Biochemist: Which surface of the target does this nanobody cover? The target is a Cellulomonas polyketide cyclase/dehydrase/lipid transport protein.

Target sequence: MTKPAQTRASLSVGTALPVSRVADLAAKAASSVDDPAGRIRVEARSLNAVSLSVRDHIEGNELLRFDVLIDRALGRTNSRTMITTFTVKGGVSALMPPAKRKVVAFSAYETYMDWFVSGIVGEDPAALVTLVSGE

Starting nanobody: QLQLVESGGGLVQAGGSLRLSCTASGSTYLMGWFRQGPGKEREFVASIVGSRGNTYYVDSVKGRFTISRDNAKNTLYLQMNSLKSEDTAVYYCAALPRYSNDQNLHWGKGTRVTVSS

The predicted pose of the binder on its target:
Amino acid sequence: MTKPAQTRASLSVGTALPVSRVADLAAKAASSVDDPAGRIRVEARSLNAVSLSVRDHIEGNELLRFDVLIDRALGRTNSRTMITTFTVKGGVSALMPPAKRKVVAFSAYETYMDWFVSGIVGEDPAALVTLVSGE
Amino acid sequence: QLQLVESGGGLVQAGGSLRLSCTASGSTYLMGWFRQGPGKEREFVASIVGSRGNTYYVDSVKGRFTISRDNAKNTLYLQMNSLKSEDTAVYYCAALPRYSNDQNLHWGKGTRVTVSS
């Protein structure tokens, strides 16, 4: 029932960039991630969402799913990352209270958010950024 | 308010090197360098993001510029090697605070780099 706190981690961005450009940057950030846990695949995209997964390096098994949700309101494009499907790590992590347990491949999600925000800020330095940590 | 102070700009010959510094008054999530050349829009140069310190560069500086950070000193560095006249610009330090509700990039006042031929 209780999800790990890490599942609340999210990056929200408000930007003057158009929806299509934000979706492009969200997809481009996936190819930029070089993480020991795996690589990121774009599973689906539309103007209102980019759906992504972290796939392990060996067989390409899905470790984690997340979305970048995108909308336009009041002349501003807003986006928010959100974990949608996750697995809890075994071992010592599994002995912790539910909220303290760790999500498999969470580092790849953090690295993705870092690439995504860098892309947005690089094109729109006036972008508004909110980072919610999973602690 | 997060405050950013750049230093290290100056006049340098083409092919030369220069190191820029930027000290933040507090902890940051993202720090980076932007530059604005004569008659041009401000453009992204490089950034360091997150606790992992992932680095990102615009293509035109890859292999020549190295961004780094000293978290204990809240100080960002940009090592600029093999400088070209095209690198002439005012270089701005920018940051997002780590522990603040402030959503905007904070900016330094800039430091001028002039690359002579």

Structural biologist: It covers one face of a helix, the following loop and a strand near the C-terminus. All structures and binding outcomes here are computed, and none is measured. Numbering is sequential along each chain, not an antibody scheme.

Biochemist: What happens when the nanobody has tyrosine in place of Val49 and lysine in place of Tyr56?

Structural biologist: The modelled interface deteriorates. Originally Val49 rests against target Asp114, and Tyr56 against target Trp115 and Ser118. The variant cannot be placed reliably, and neither mutation can be blamed alone. The starting design remains the current lead.

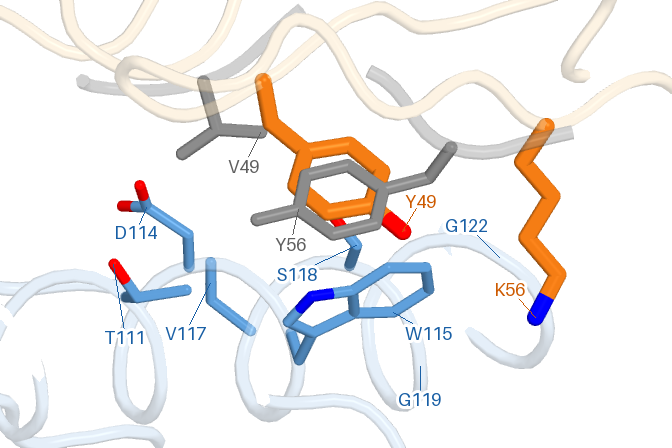
Tyrosine in place of Val49 and lysine in place of Tyr56, with old side chains gray, new ones orange and target residues, including Asp114, Trp115 and Ser118, blue. These views use one predicted model apiece and draw its polar contacts as dashes; the text counts only contacts that most of the models share.

Biochemist: And asparagine in place of Tyr56?

Structural biologist: This is predicted to be advantageous and becomes the current lead. Asparagine still touches target Trp115 and adds a hydrogen bond to target Ser118, while binder Asn54 also reaches that tryptophan. These gains apparently outweigh binder Gln103's lost packing against the target strand.

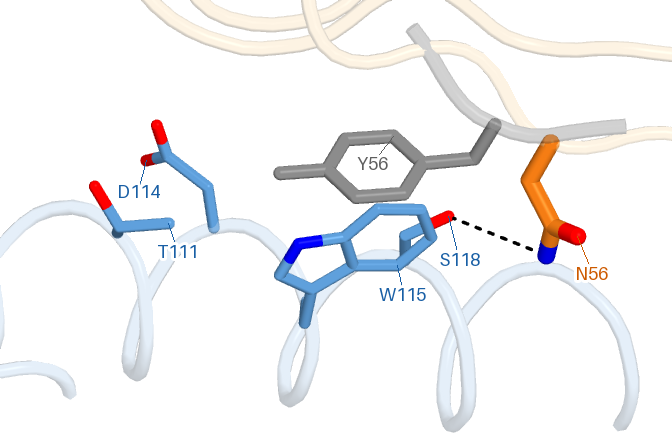
Asparagine in place of Tyr56, near target Trp115 and Ser118.

Biochemist: Next, threonine in place of Asn56 and glutamate in place of Ser100?

Structural biologist: The modelled interface improves, and both carry forward. Threonine only grazes the helix residues that asparagine engaged. However, where Ser100 merely brushed target Leu131, glutamate lies against target Val132 and hydrogen-bonds to Ser133. Binder Asn104 also gains bonds to the target loop's backbone. The new contacts may explain the gain, though neither mutation is isolated.

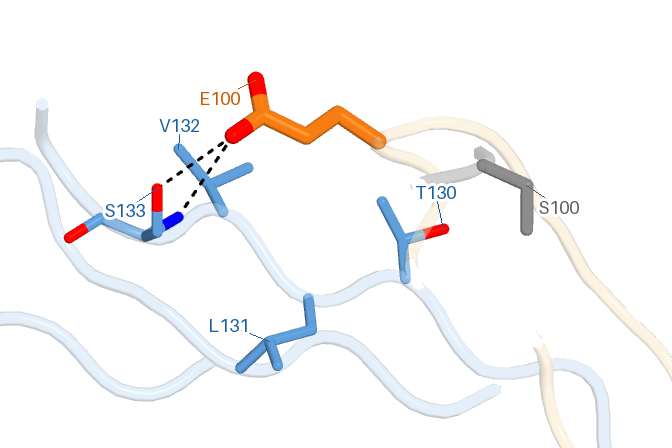
Glutamate in place of Ser100, near target Val132 and Ser133.

Biochemist: What about isoleucine in place of Arg52, with serine in place of Asn101?

Structural biologist: The pair is predicted to be very damaging. Isoleucine cannot make arginine's hydrogen bond to target Thr111, while position 101 hardly meets the target either way. The lost bond is only a possible cause.

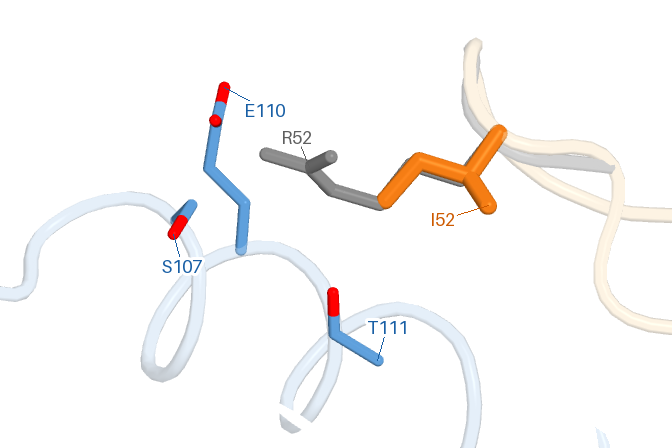
Isoleucine in place of Arg52, near target Ser107 and Thr111.

Biochemist: Lysine in place of Val49?

Structural biologist: The modelled interface deteriorates sharply. Valine sits against target Asp114, so a salt bridge might seem within reach, yet no dependable binding arrangement emerges. Perhaps this spot needs a compact side chain.

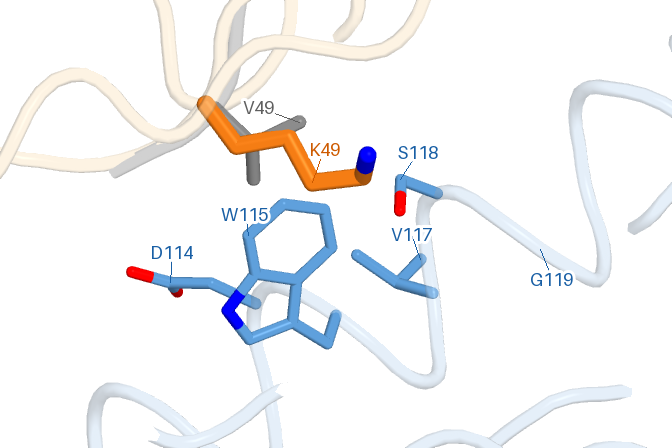
Lysine in place of Val49, overlaid on the earlier design's pose near target Asp114 and Ser118.

Biochemist: How about phenylalanine in place of Asp102 and arginine in place of Asn104?

Structural biologist: This step improves the modelled interface and becomes the current lead. Phenylalanine trades aspartate's hydrogen bonds to target Thr130 for packing across target Ser12, Leu128, Val129 and Thr130. Arginine keeps the bond to target Ala126's backbone, loses that to Ala127 and adds contact with Leu128, as suits a long side chain with a polar tip.

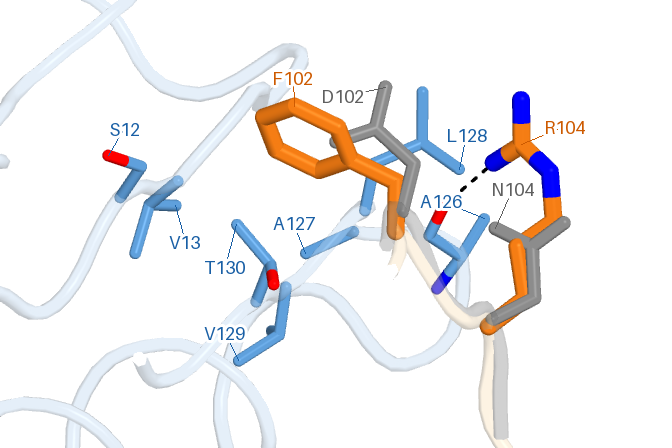
Phenylalanine in place of Asp102 and arginine in place of Asn104, near target Ala126, Leu128 and Thr130.

Biochemist: Then isoleucine in place of Tyr29 and leucine in place of Tyr99?

Structural biologist: Together they are predicted to be severely damaging. Tyr29 hydrogen-bonds to target Asp114 and contacts target Val117 and Leu131, spanning helix and strand. Isoleucine retains only the leucine contact, and binder Phe102 loses target Val129. Position 99 is peripheral with either residue, so losing Tyr29 is the likelier cause.

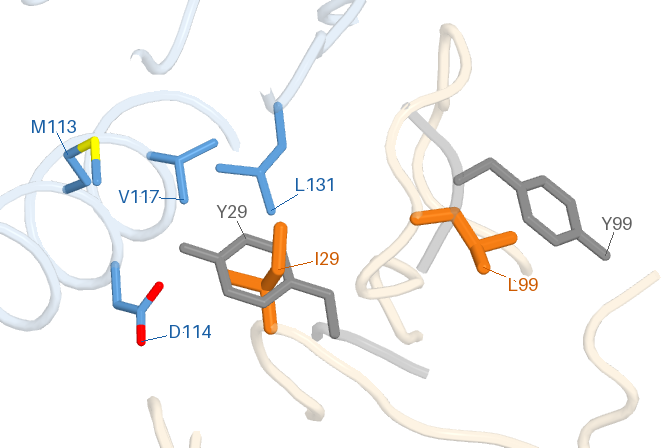
Isoleucine in place of Tyr29 and leucine in place of Tyr99, near target Asp114, Val117 and Leu131.

Biochemist: What of leucine in place of both Asn101 and Arg104?

Structural biologist: Here the modelled interface deteriorates. Position 101 stays marginal. Leu104 still meets target Leu128 but has no polar tip to bond with target Ala126's backbone, which suggests that packing alone is insufficient there.

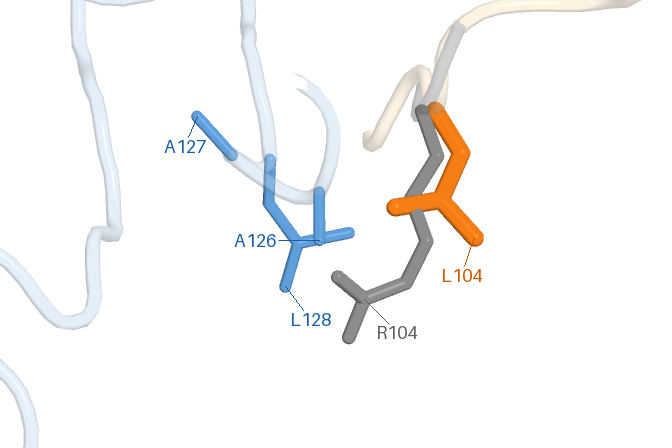
Leucine in place of Arg104, near target Ala126 and Leu128.

Biochemist: Glycine in place of Thr55, with leucine in place of Phe102?

Structural biologist: That combination is predicted to be damaging. Of the ring's contacts, leucine keeps only target Leu128. Binder Arg104 loses its bond to the loop, although binder Ser47 gains one to target Ser118. Position 55 skims target Trp115 either way, but glycine might loosen the binder's backbone.

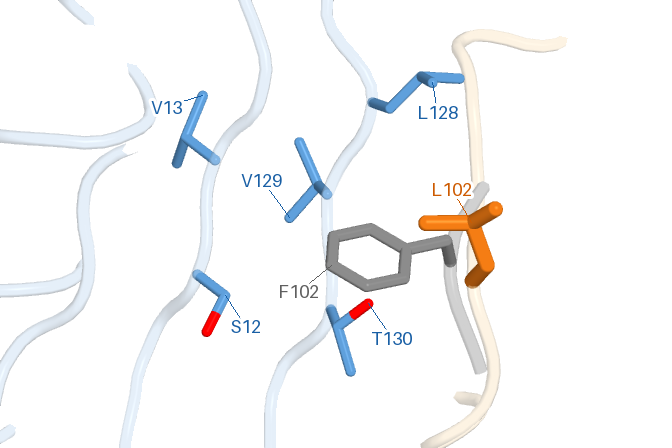
Leucine in place of Phe102, near target Ser12, Leu128 and Thr130.

Biochemist: And aspartate back in place of Phe102?

Structural biologist: It is predicted to be tolerated, leaving the current lead unchanged. Aspartate touches target Leu128 and hydrogen-bonds to Thr130, apparently compensating for the ring's broader packing. This points to Arg104 as the main source of the earlier paired gain.

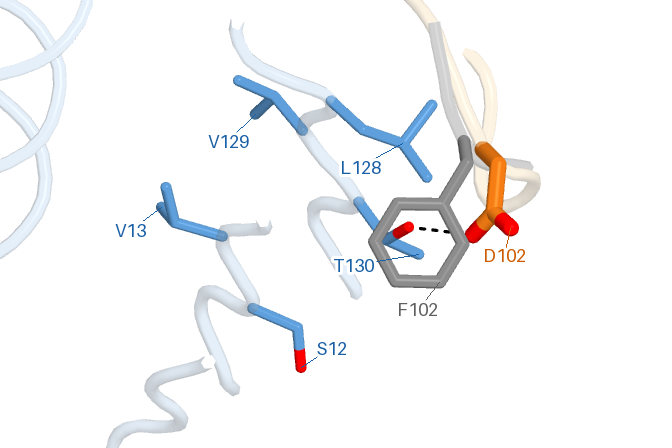
Aspartate in place of Phe102, near target Leu128 and Thr130.

Biochemist: Serine in place of both Arg52 and Phe102?

Structural biologist: The modelled interface holds about level, so the current lead stays. Like aspartate, Ser102 swaps broad packing for contact with target Leu128 and a bond to Thr130. In the current lead, Arg52 forms a salt bridge with target Asp35, whereas Ser52 scarcely reaches target Asp114. Arginine thus looks dispensable here, so its loss alone may not explain the earlier isoleucine result.

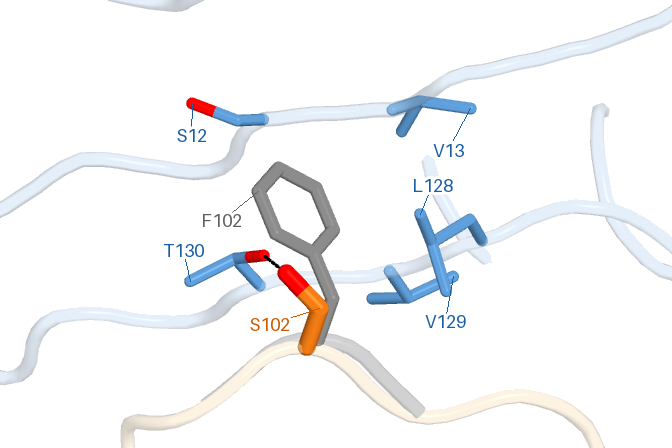
Serine in place of Phe102, near target Leu128 and Thr130.

Biochemist: What follows from aspartate in place of Leu96 and valine in place of Glu100?

Structural biologist: The modelled interface deteriorates greatly, and the variant's placement is uncertain. In the current lead, Leu96 presses on target Val129, and Glu100 makes a backbone hydrogen bond to target Thr130. Putting a charge at a hydrophobic contact is plausibly costly, but the valine may contribute too.

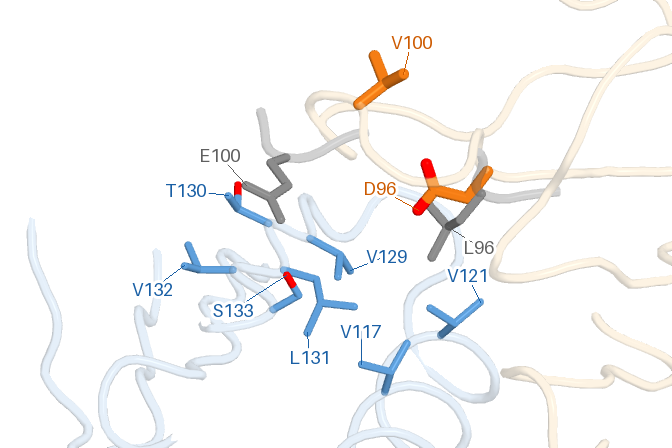
Aspartate in place of Leu96 and valine in place of Glu100, near target Val129 and Thr130.

Biochemist: Tryptophan in place of Val49, plus tyrosine in place of Glu100?

Structural biologist: This step is predicted to be highly damaging. The old residues contact target Asp114 and Thr130, respectively, while the variant yields no trustworthy complex. Crowding at position 49 would fit the tyrosine and lysine results there, though the effect of Tyr100 is unresolved.

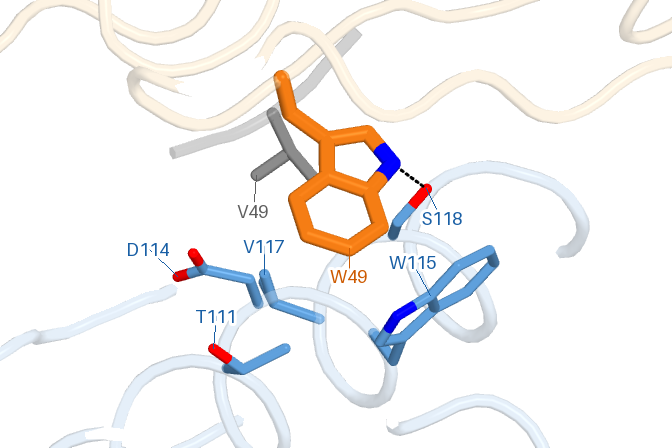
Tryptophan in place of Val49, near target Asp114 and Trp115.

Biochemist: How does tryptophan in place of Gln103 fare?

Structural biologist: The modelled interface deteriorates markedly. The backbone-to-backbone bond with target Val129 survives, and the ring adds packing against that valine and target Leu131. But binder Phe102 loses target Val129, and binder Arg104 loses its bond to target Ala126. The extra bulk may displace these neighbours.

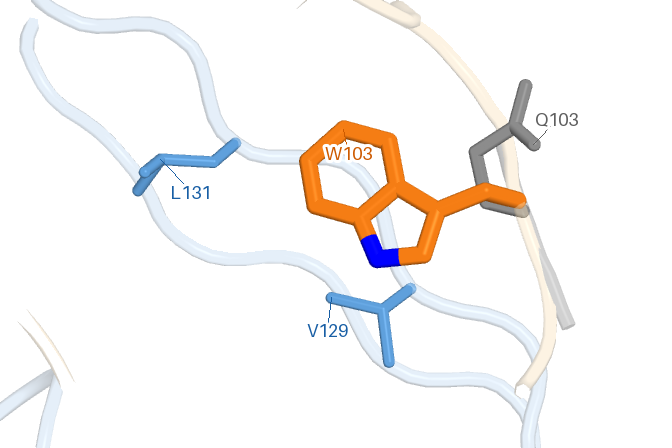
Tryptophan in place of Gln103, near target Val129 and Leu131.

Biochemist: And valine in place of Leu96?

Structural biologist: The mutation is predicted to be strongly damaging. Both residues contact target Val129, and binder Phe102 even gains target Val13, so the contacts do not explain this result.

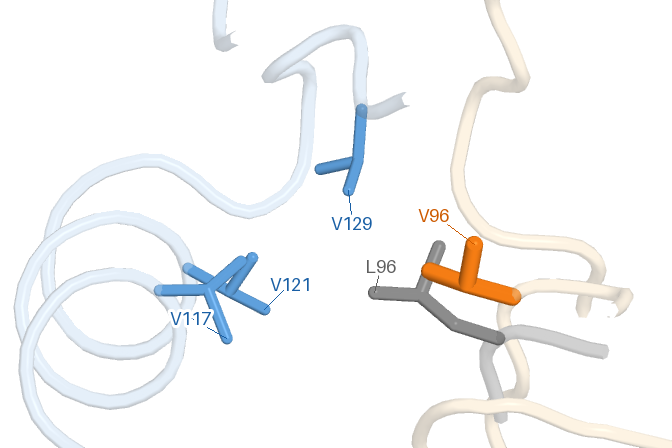
Valine in place of Leu96, near target Val117, Val121 and Val129.

Biochemist: Which design ranks highest overall?

Structural biologist: The one carrying Thr56, Glu100, Phe102 and Arg104. Its interface is confidently modelled and ranks far above the starting one.

Its sequence is: QLQLVESGGGLVQAGGSLRLSCTASGSTYLMGWFRQGPGKEREFVASIVGSRGNTTYVDSVKGRFTISRDNAKNTLYLQMNSLKSEDTAVYYCAALPRYENFQRLHWGKGTRVTVSS

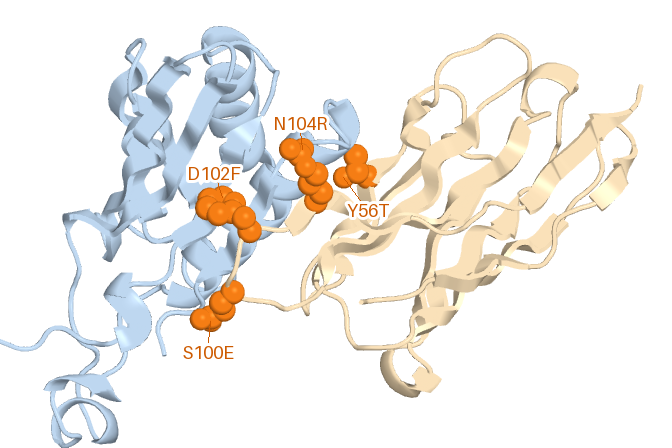
The whole final complex, with the target pale blue, the binder pale orange and side chains that differ from the start as orange spheres.

Biochemist: So what does this target want from a binder?

Structural biologist: Against the helix, the predictions favor a binder with compact Val49 and with Tyr29, whose ring and hydroxyl suit packing and hydrogen bonding together. Along the strand, they favor leucine at binder position 96, backbone bonds from Glu100 and Gln103, and either a ring or a small hydrogen-bonding residue at 102. At the loop, binder Arg104 supplies reach and a polar tip, while binder Phe34, Leu105 and Trp107, never varied, cover target Pro125.

The predictions disfavor long or bulky residues at binder position 49, tryptophan at 103 and even a modest shortening of Leu96. Less certainly, because those mutations come in pairs, they also argue against aliphatic replacements at 29, 52, 102 and 104.